Interviewer: The target is a hemerythrin-like metal-binding protein from Desulfovibrionaceae, with this sequence: MSAKQNPAGFTPELTLGVRELDEQHETLFRMLDRIDTVSPDMYRQLDDDETDAMLDIMNDLKDAALQHFGYEENLMDETDYPGLDDQQDAHERFIDDLIRLEAELMNGTSVPPVKLHAFLADWFADHVRELDRPFAEFRNKSAI

The starting design is a 64-residue minibinder: SREKFIKSLVNSINNANDYLRERIVKILLDLGFSREFVEAVKDRLKDEDFRERAQEAIEEHFSQ

A model of the two together, with the target as the first chain:
């Protein structure tokens, strides 16, 4: 029995078996590691310089996520995957949440890095398990 | 900084589909950003037709 799960990082359980998606997911999780570099203390509120650095990381993540979502949705469309609409709704909601979080950071609401990291890592892990994995399984049944 | 956030929003809208573009503008208005701030984002957008629609949403929101 595996006792090690790292919801903050890319784990073998999140592997779909679709090379391009797995590579893109691994890249997104690796970008979350940059959150750890903003402050020496993950549990304290960010100062102004650290907030500015965090916004840079969040912008880079948003850009990478939008590119990944576009690739993923195109692949789903090409295969007539019946869950495409649910996927698009989830992607839209994530971008909405990111923008709201960025706005809160700009308004001086200080959020410890550990909470930002947990939110993002949990979202990606849950999204991969609940929405991306069913697509990978659908694709495998349709392969050949 | 404010300028970094504006550039980030512009990039997101320019790279997003039509539904997300409109959603981003509405989020900014709902969060209570000033007309000046939302117009600064709108003025930097690449898509001329969307700039017009965004301006209409801005006018509607602030005309109350």
């Amino acid at each position: 029995m595996s006792a090690k799960q790292n919801p903050a990082g890319f784990t073998p359980e999140l592997t779909l078996g679709v090379r391009e998606l797995d590579e893109q997911h691994e890249t997104l999780f690796r970008m979350l590691d940059r959150i750890d570099t903003v402050s020496p203390d993950m549990y304290r509120q960010l100062d102004d310089d650290e907030t500015d650095a965090m916004l840079d990381i969040m912008n880079d993540l948003k850009d990478a996520a939008l590119q990944h979502f576009g690739y993923e949705e195109n692949l789903m469309d090409e295969t007539d995957y019946p869950g495409l609409d649910d996927q698009q709704d989830a992607h839209e909601r994530f971008i909405d949440d990111l923008i709201r979080l960025e706005a809160e950071l700009m308004n001086g609401t200080s959020v410890p890095p550990v909470k930002l990291h947990a939110f993002l890592a949990d979202w990606f892990a849950d999204h991969v398990r609940e929405l991306d994995r069913p697509f990978a399984e659908f694709r495998n049944k349709s392969a050949i | 900084s404010r300028e970094k956030f504006i550039k980030s929003l512009v990039n997101s809208i320019n790279n997003a589909n039509d539904y997300l573009r409109e959603r981003i503008v509405k989020i900014l208005l709902d969060l209570g950003f000033s007309r000046e701030f939302v117009e600064a984002v709108k003025d930097r957008l690449k898509d001329e037709d969307f700039r017009e629609r965004a301006q209409e949403a801005i006018e509607e929101h602030f005309s109350q």

Designer: Every structure and effect described here comes from a computer prediction of the interface, not from measurement.

Interviewer: The first round is L20->F, in the binder's second helix. What happens?

Designer: Computed binding stays about the same. The leucine rests against the target's I95, and the larger phenylalanine keeps that contact while reaching the target's L66 and H91. Elsewhere, binder K4 loses its salt bridge to target D52. The extra reach brings no net gain, so the starting sequence remains the working design.

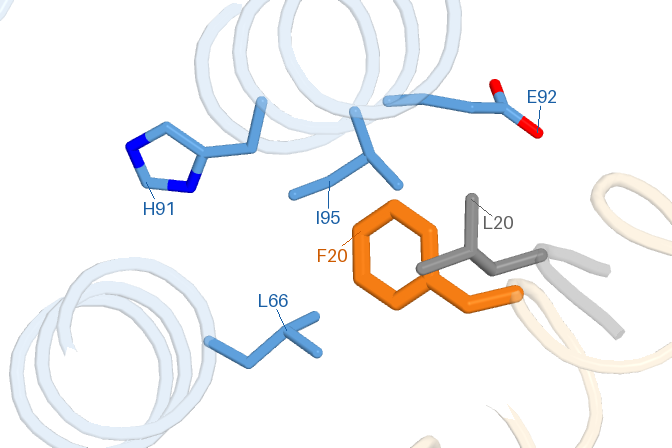
L20->F near target L66, H91, E92 and I95, with the old side chain in gray, the new one in orange and target residues in blue. Each close-up shows one of several predicted models, with close polar atoms joined by dashes; the text counts only contacts that most of the models share.

Interviewer: What about I24->L, a turn further along that helix?

Designer: The modelled interaction is essentially unchanged. The side chain trades one hydrophobic partner on the target, I99, for another, L66. Binder S12 gains a hydrogen bond to target D63 and binder L31 meets target I99, while binder R23 loses its salt bridge to target D96. These shifts may cancel out, and I24 stays.

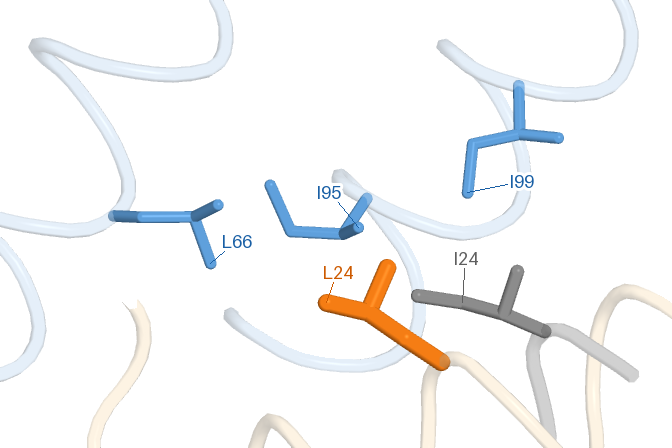
I24->L beside target L66, I95 and I99.

Interviewer: How does S8->E, in the first helix, fare?

Designer: It is predicted to diminish binding. The serine sits against target N59 and hydrogen-bonds to both N59 and K62. With glutamate, the binder has no reliably predicted placement, so I cannot describe new contacts. A longer, charged side chain may fit poorly in this polar pocket, even with a lysine nearby. The edit is dropped.

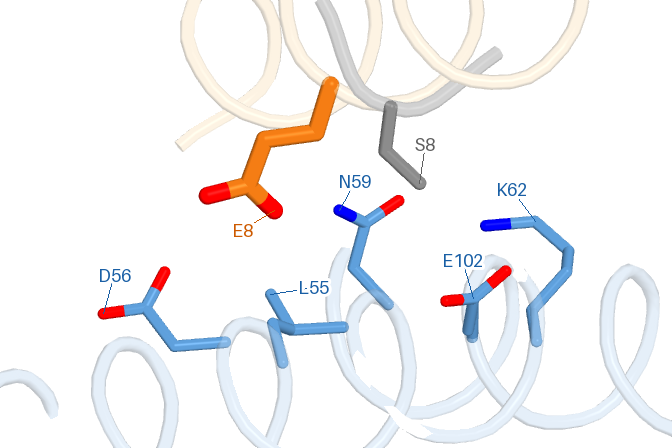
S8->E with target L55, D56, N59, K62 and E102.

Interviewer: And N11->H, in the same helix?

Designer: Computed binding goes down. The asparagine makes a hydrogen bond to target D63, and the histidine variant's position on the target is uncertain. Perhaps the bulkier ring cannot reproduce the amide's bonding geometry, though that is an inference. The working design keeps N11.

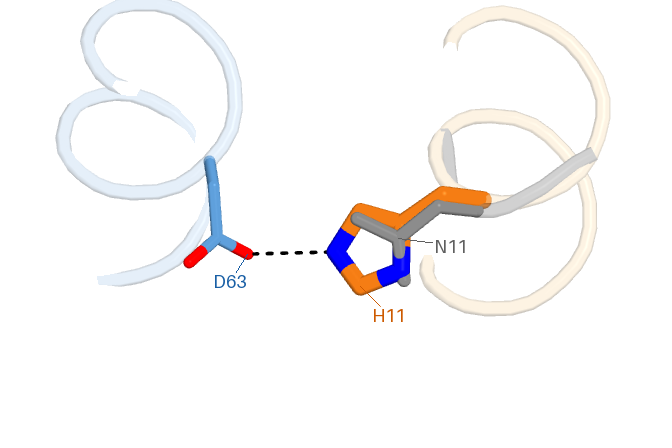
N11->H next to target D63.

Interviewer: The next round is L20->Y. What does it do?

Designer: It is predicted to boost binding greatly. Where leucine touched target I95, tyrosine lies against the target's L66, E73 and E92 and hydrogen-bonds to E73. Binder Y19 also comes against target E92, and binder K4 gains contact with target L55 while losing its salt bridge to D52.

Phenylalanine offered the same ring without the benefit, which points to the hydroxyl. It probably lets one side chain cover hydrophobic surface and also bond to the carboxylate beyond it. Y20 enters the working design.

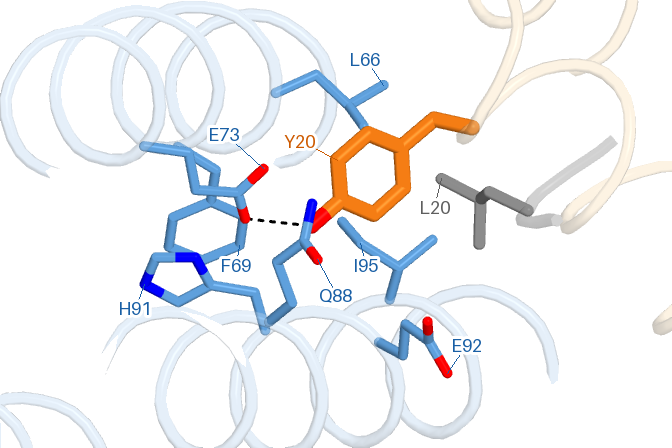
L20->Y among target residues including L66, F69, E73, E92 and I95.

Interviewer: What comes of S1->V, at the binder's N-terminus?

Designer: There is little change in computed binding. The serine only grazes the target's D52, L55 and M106. Valine makes contact with target D48, T51 and M106, and its backbone hydrogen-bonds to D52. Chain ends are often mobile, which may be why these contacts add so little. S1 is retained.

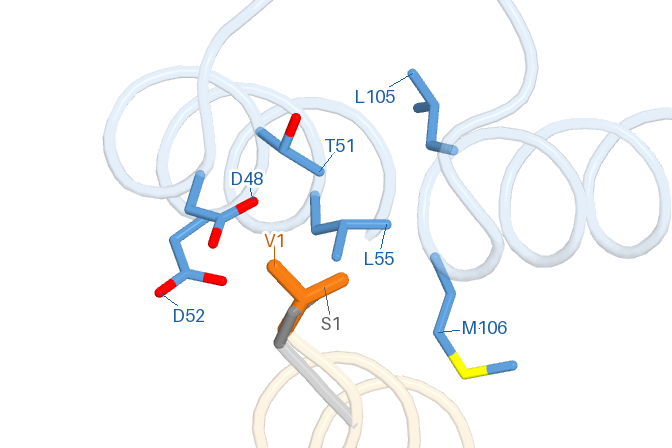
S1->V with target residues including D48, T51, D52 and M106.

Interviewer: And R23->I, in the second helix?

Designer: The modelled interaction gets stronger. Arginine formed a salt bridge with target D96. Isoleucine gives that up and leans on target E92, which binder Y20 no longer touches. An exposed salt bridge can be worth little once a flexible side chain has to be held still and partly stripped of water, so a compact residue may fit at lower cost. The contacts alone do not settle the reason. I23 is carried forward alongside Y20.

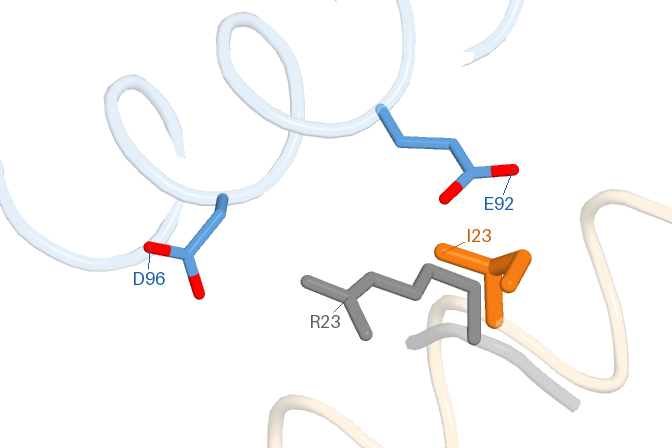
R23->I beside target E92 and D96.

Interviewer: What does H61->Y do in the fourth helix?

Designer: It leaves predicted binding about where it was. Neither histidine nor tyrosine makes a lasting contact with the target from here. Binder L31 picks up a contact with target I99, but to no evident benefit, and the edit is not kept.

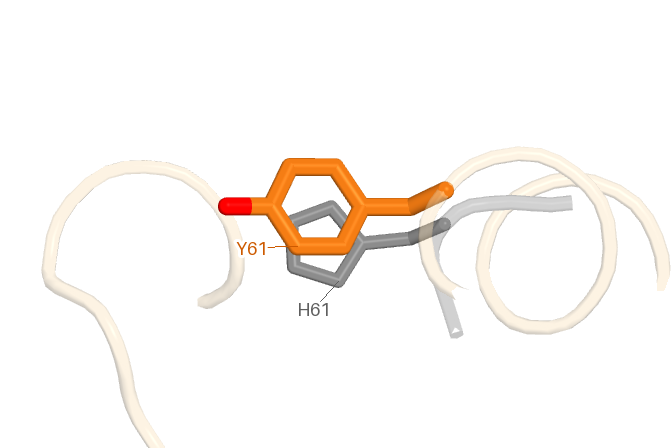
H61->Y, with no target residue near enough to be drawn.

Interviewer: Back in the first helix, how does S12->A turn out?

Designer: Computed binding holds steady. The serine hydrogen-bonds to the target's K62 and D63. Alanine cannot make those bonds, but it still rests against K62, and binder N15 gains a hydrogen bond to target D63. Either the serine's bonds contribute little or that neighbour compensates. The working design keeps S12.

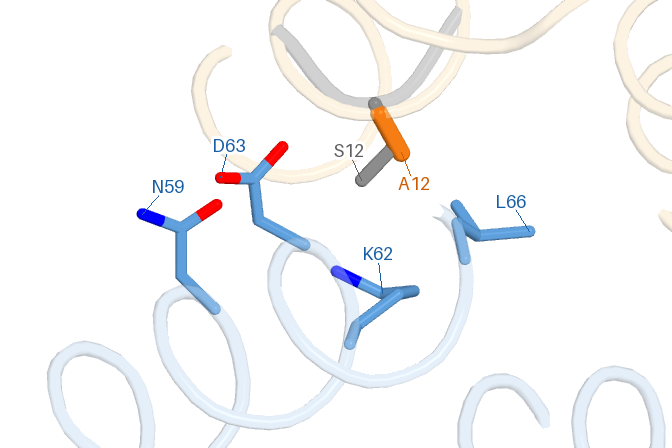
S12->A facing target N59, K62, D63 and L66.

Interviewer: And S12->D, at the same position?

Designer: The modelled interaction gets much weaker. Aspartate stays against target K62 and even forms a salt bridge with it, but it also brings a negative charge close to target E102. Since alanine is tolerated, losing the hydroxyl is unlikely to be the cause. More probably, repulsion in this acidic neighbourhood outweighs the attraction to the lysine. The edit is discarded.

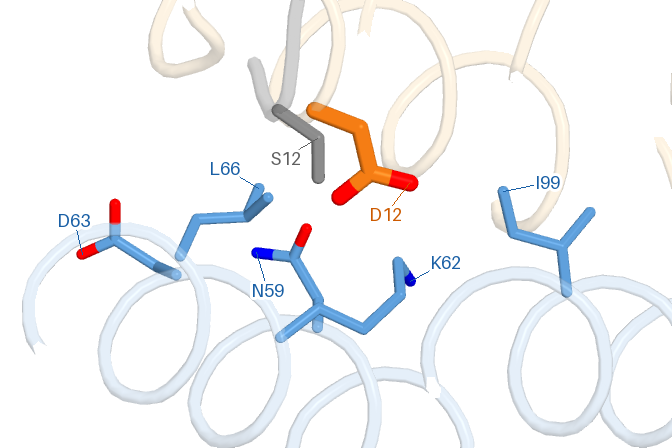
S12->D with target N59, K62, D63, L66 and I99.

Interviewer: What happens with Y20->L, which restores the starting residue?

Designer: Computed binding goes down sharply. In the working design, the tyrosine nestles against the target's L66, F69 and E73 and hydrogen-bonds to E73. Leucine has neither the ring nor the hydroxyl, and this variant cannot be placed on the target with confidence. That supports the idea of Y20 as an anchor, and it stays.

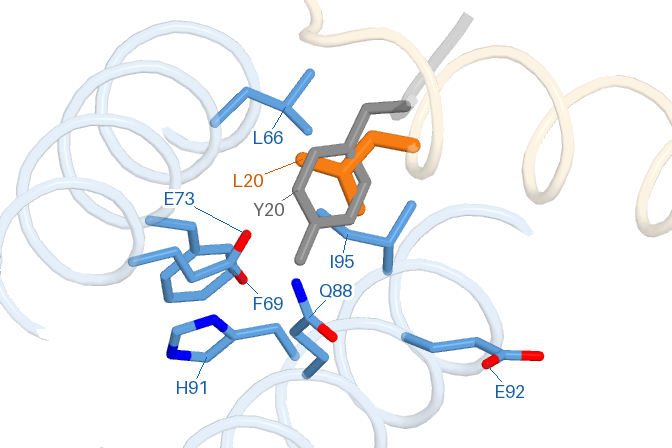
Y20->L among target residues including L66, F69, E73 and I95.

Interviewer: How about Y20->K?

Designer: It is predicted to diminish binding severely. The tyrosine's ring and its hydrogen bond to target E73 are removed. Lysine could in principle pair with that glutamate, but no dependable arrangement of the complex emerges, so its contacts are unknown. The working design is unchanged.

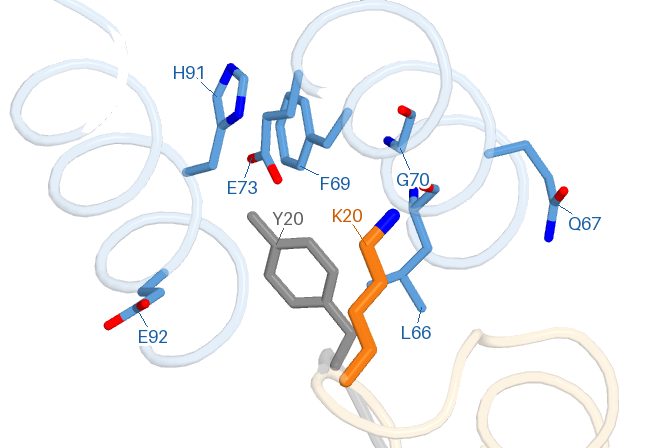
Y20->K laid onto the earlier design's pose, near target residues including L66, F69, G70 and E73.

Interviewer: What is the result of L31->Q, toward the end of the second helix?

Designer: Computed binding goes up. The leucine only brushes the target's I99 and R100. Glutamine lies along R100 and hydrogen-bonds to both the side chain and the backbone of target D96. This edge of the site is polar, so an amide plausibly suits it better than a hydrophobic group with little to cover. Q31 joins Y20 and I23 in the working design.

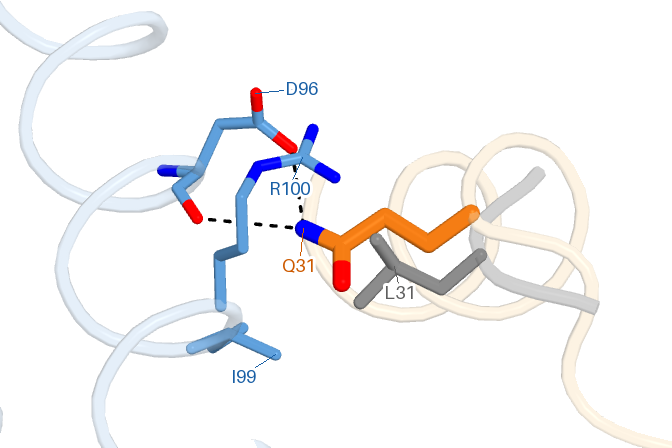
L31->Q beside target D96, I99 and R100.

Interviewer: And Y19->R, near the start of that helix?

Designer: The modelled interaction is about as strong as before. Tyrosine contacts the target's Q88 and E92, with a hydrogen bond to E92. Arginine keeps the Q88 contact and makes salt bridges with target E73 and E92. It looks like an even exchange between two ways of engaging an acidic patch, and Y19 remains.

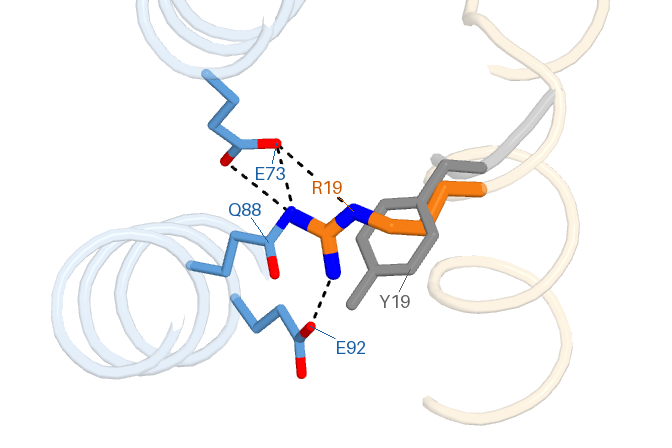
Y19->R with target E73, Q88 and E92.

Interviewer: What does F5->R do in the first helix?

Designer: It makes the modelled interaction far weaker. Phenylalanine spreads over the target's E102, A103 and M106, whereas arginine holds on to M106 alone. Nearby, binder S1 and K4 lose contacts with target D52, and binder S8 loses a hydrogen bond to target E102. New contacts from binder I24 to target L66 and from binder F33 to target I99 do not make up the difference.

The ring probably seats this end of the helix on a largely nonpolar patch that suits a charged group poorly. F5 is kept.

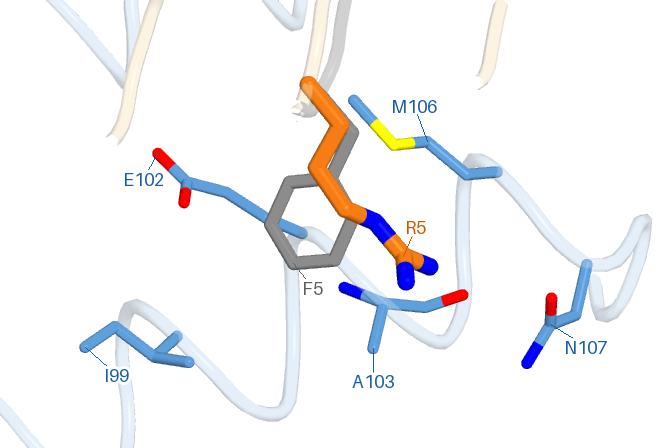
F5->R against target I99, E102, A103, M106 and N107.

Interviewer: How does Y20->K fare now that the binder carries Q31?

Designer: Computed binding again goes down steeply. This time the contacts are visible: lysine touches target L66 and forms a salt bridge with E73, but lacks the tyrosine's contact with F69. Binder Y19 also stops resting on target Q88 and E92, and binder N15 loses its backbone hydrogen bond to target Q67.

Taken with the leucine and phenylalanine results, this suggests that the position needs a rigid ring and a polar tip together. Y20 stays.

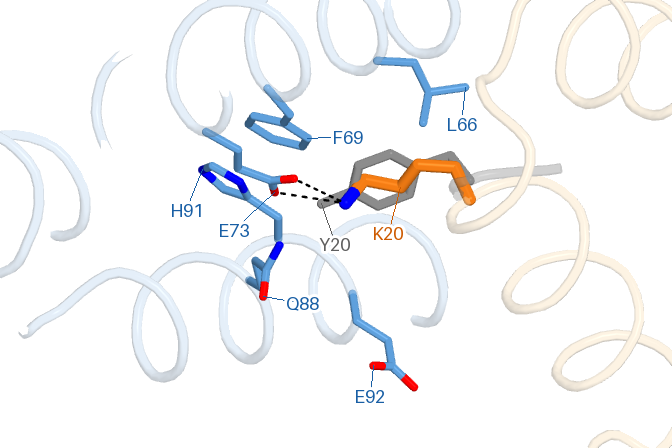
Y20->K among target L66, F69, E73, Q88, H91 and E92.

Interviewer: Which design comes out best overall?

Designer: The one carrying L20->Y + R23->I + L31->Q, whose predicted binding is far stronger than that of the starting design. Its sequence is: SREKFIKSLVNSINNANDYYREIIVKILLDQGFSREFVEAVKDRLKDEDFRERAQEAIEEHFSQ

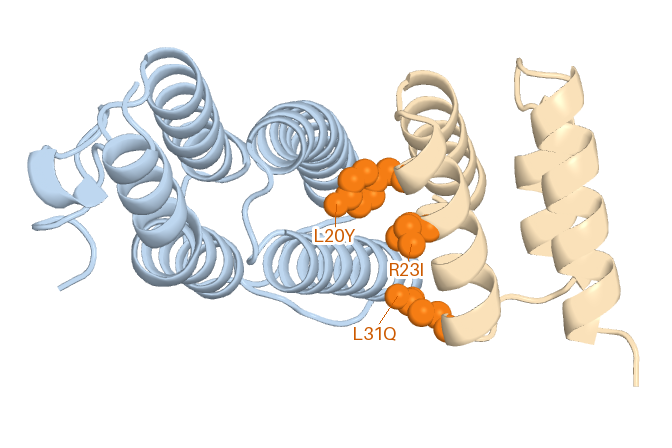
The whole final complex, with the target in pale blue, the binder in pale orange and the side chains that differ from the start as orange spheres.

Interviewer: So what does this target want from a binder?

Designer: The predictions favor an aromatic anchor on each contacting helix: phenylalanine at binder position 5, over target E102, A103 and M106, and tyrosine at position 20, against target L66 and F69 with its hydroxyl reaching E73. Between them, binder L9 and I27 cover target I99, though no edit tests those positions.

Around that core, they favor modest, uncharged side chains. Binder S8 bonds to target N59, K62 and E102, I23 rests on target E92, and Q31 bonds to target D96. Asparagine is preferred to histidine at binder position 11, position 12 accepts serine or alanine, and position 19 accepts tyrosine or arginine.

They disfavor acidic residues at binder positions 8 and 12, and the loss of either aromatic ring. A salt bridge is not enough to justify an edit here: those introduced at positions 12, 19 and 20 leave computed binding level or much lower, while replacing the bridging arginine at position 23 with isoleucine raises it.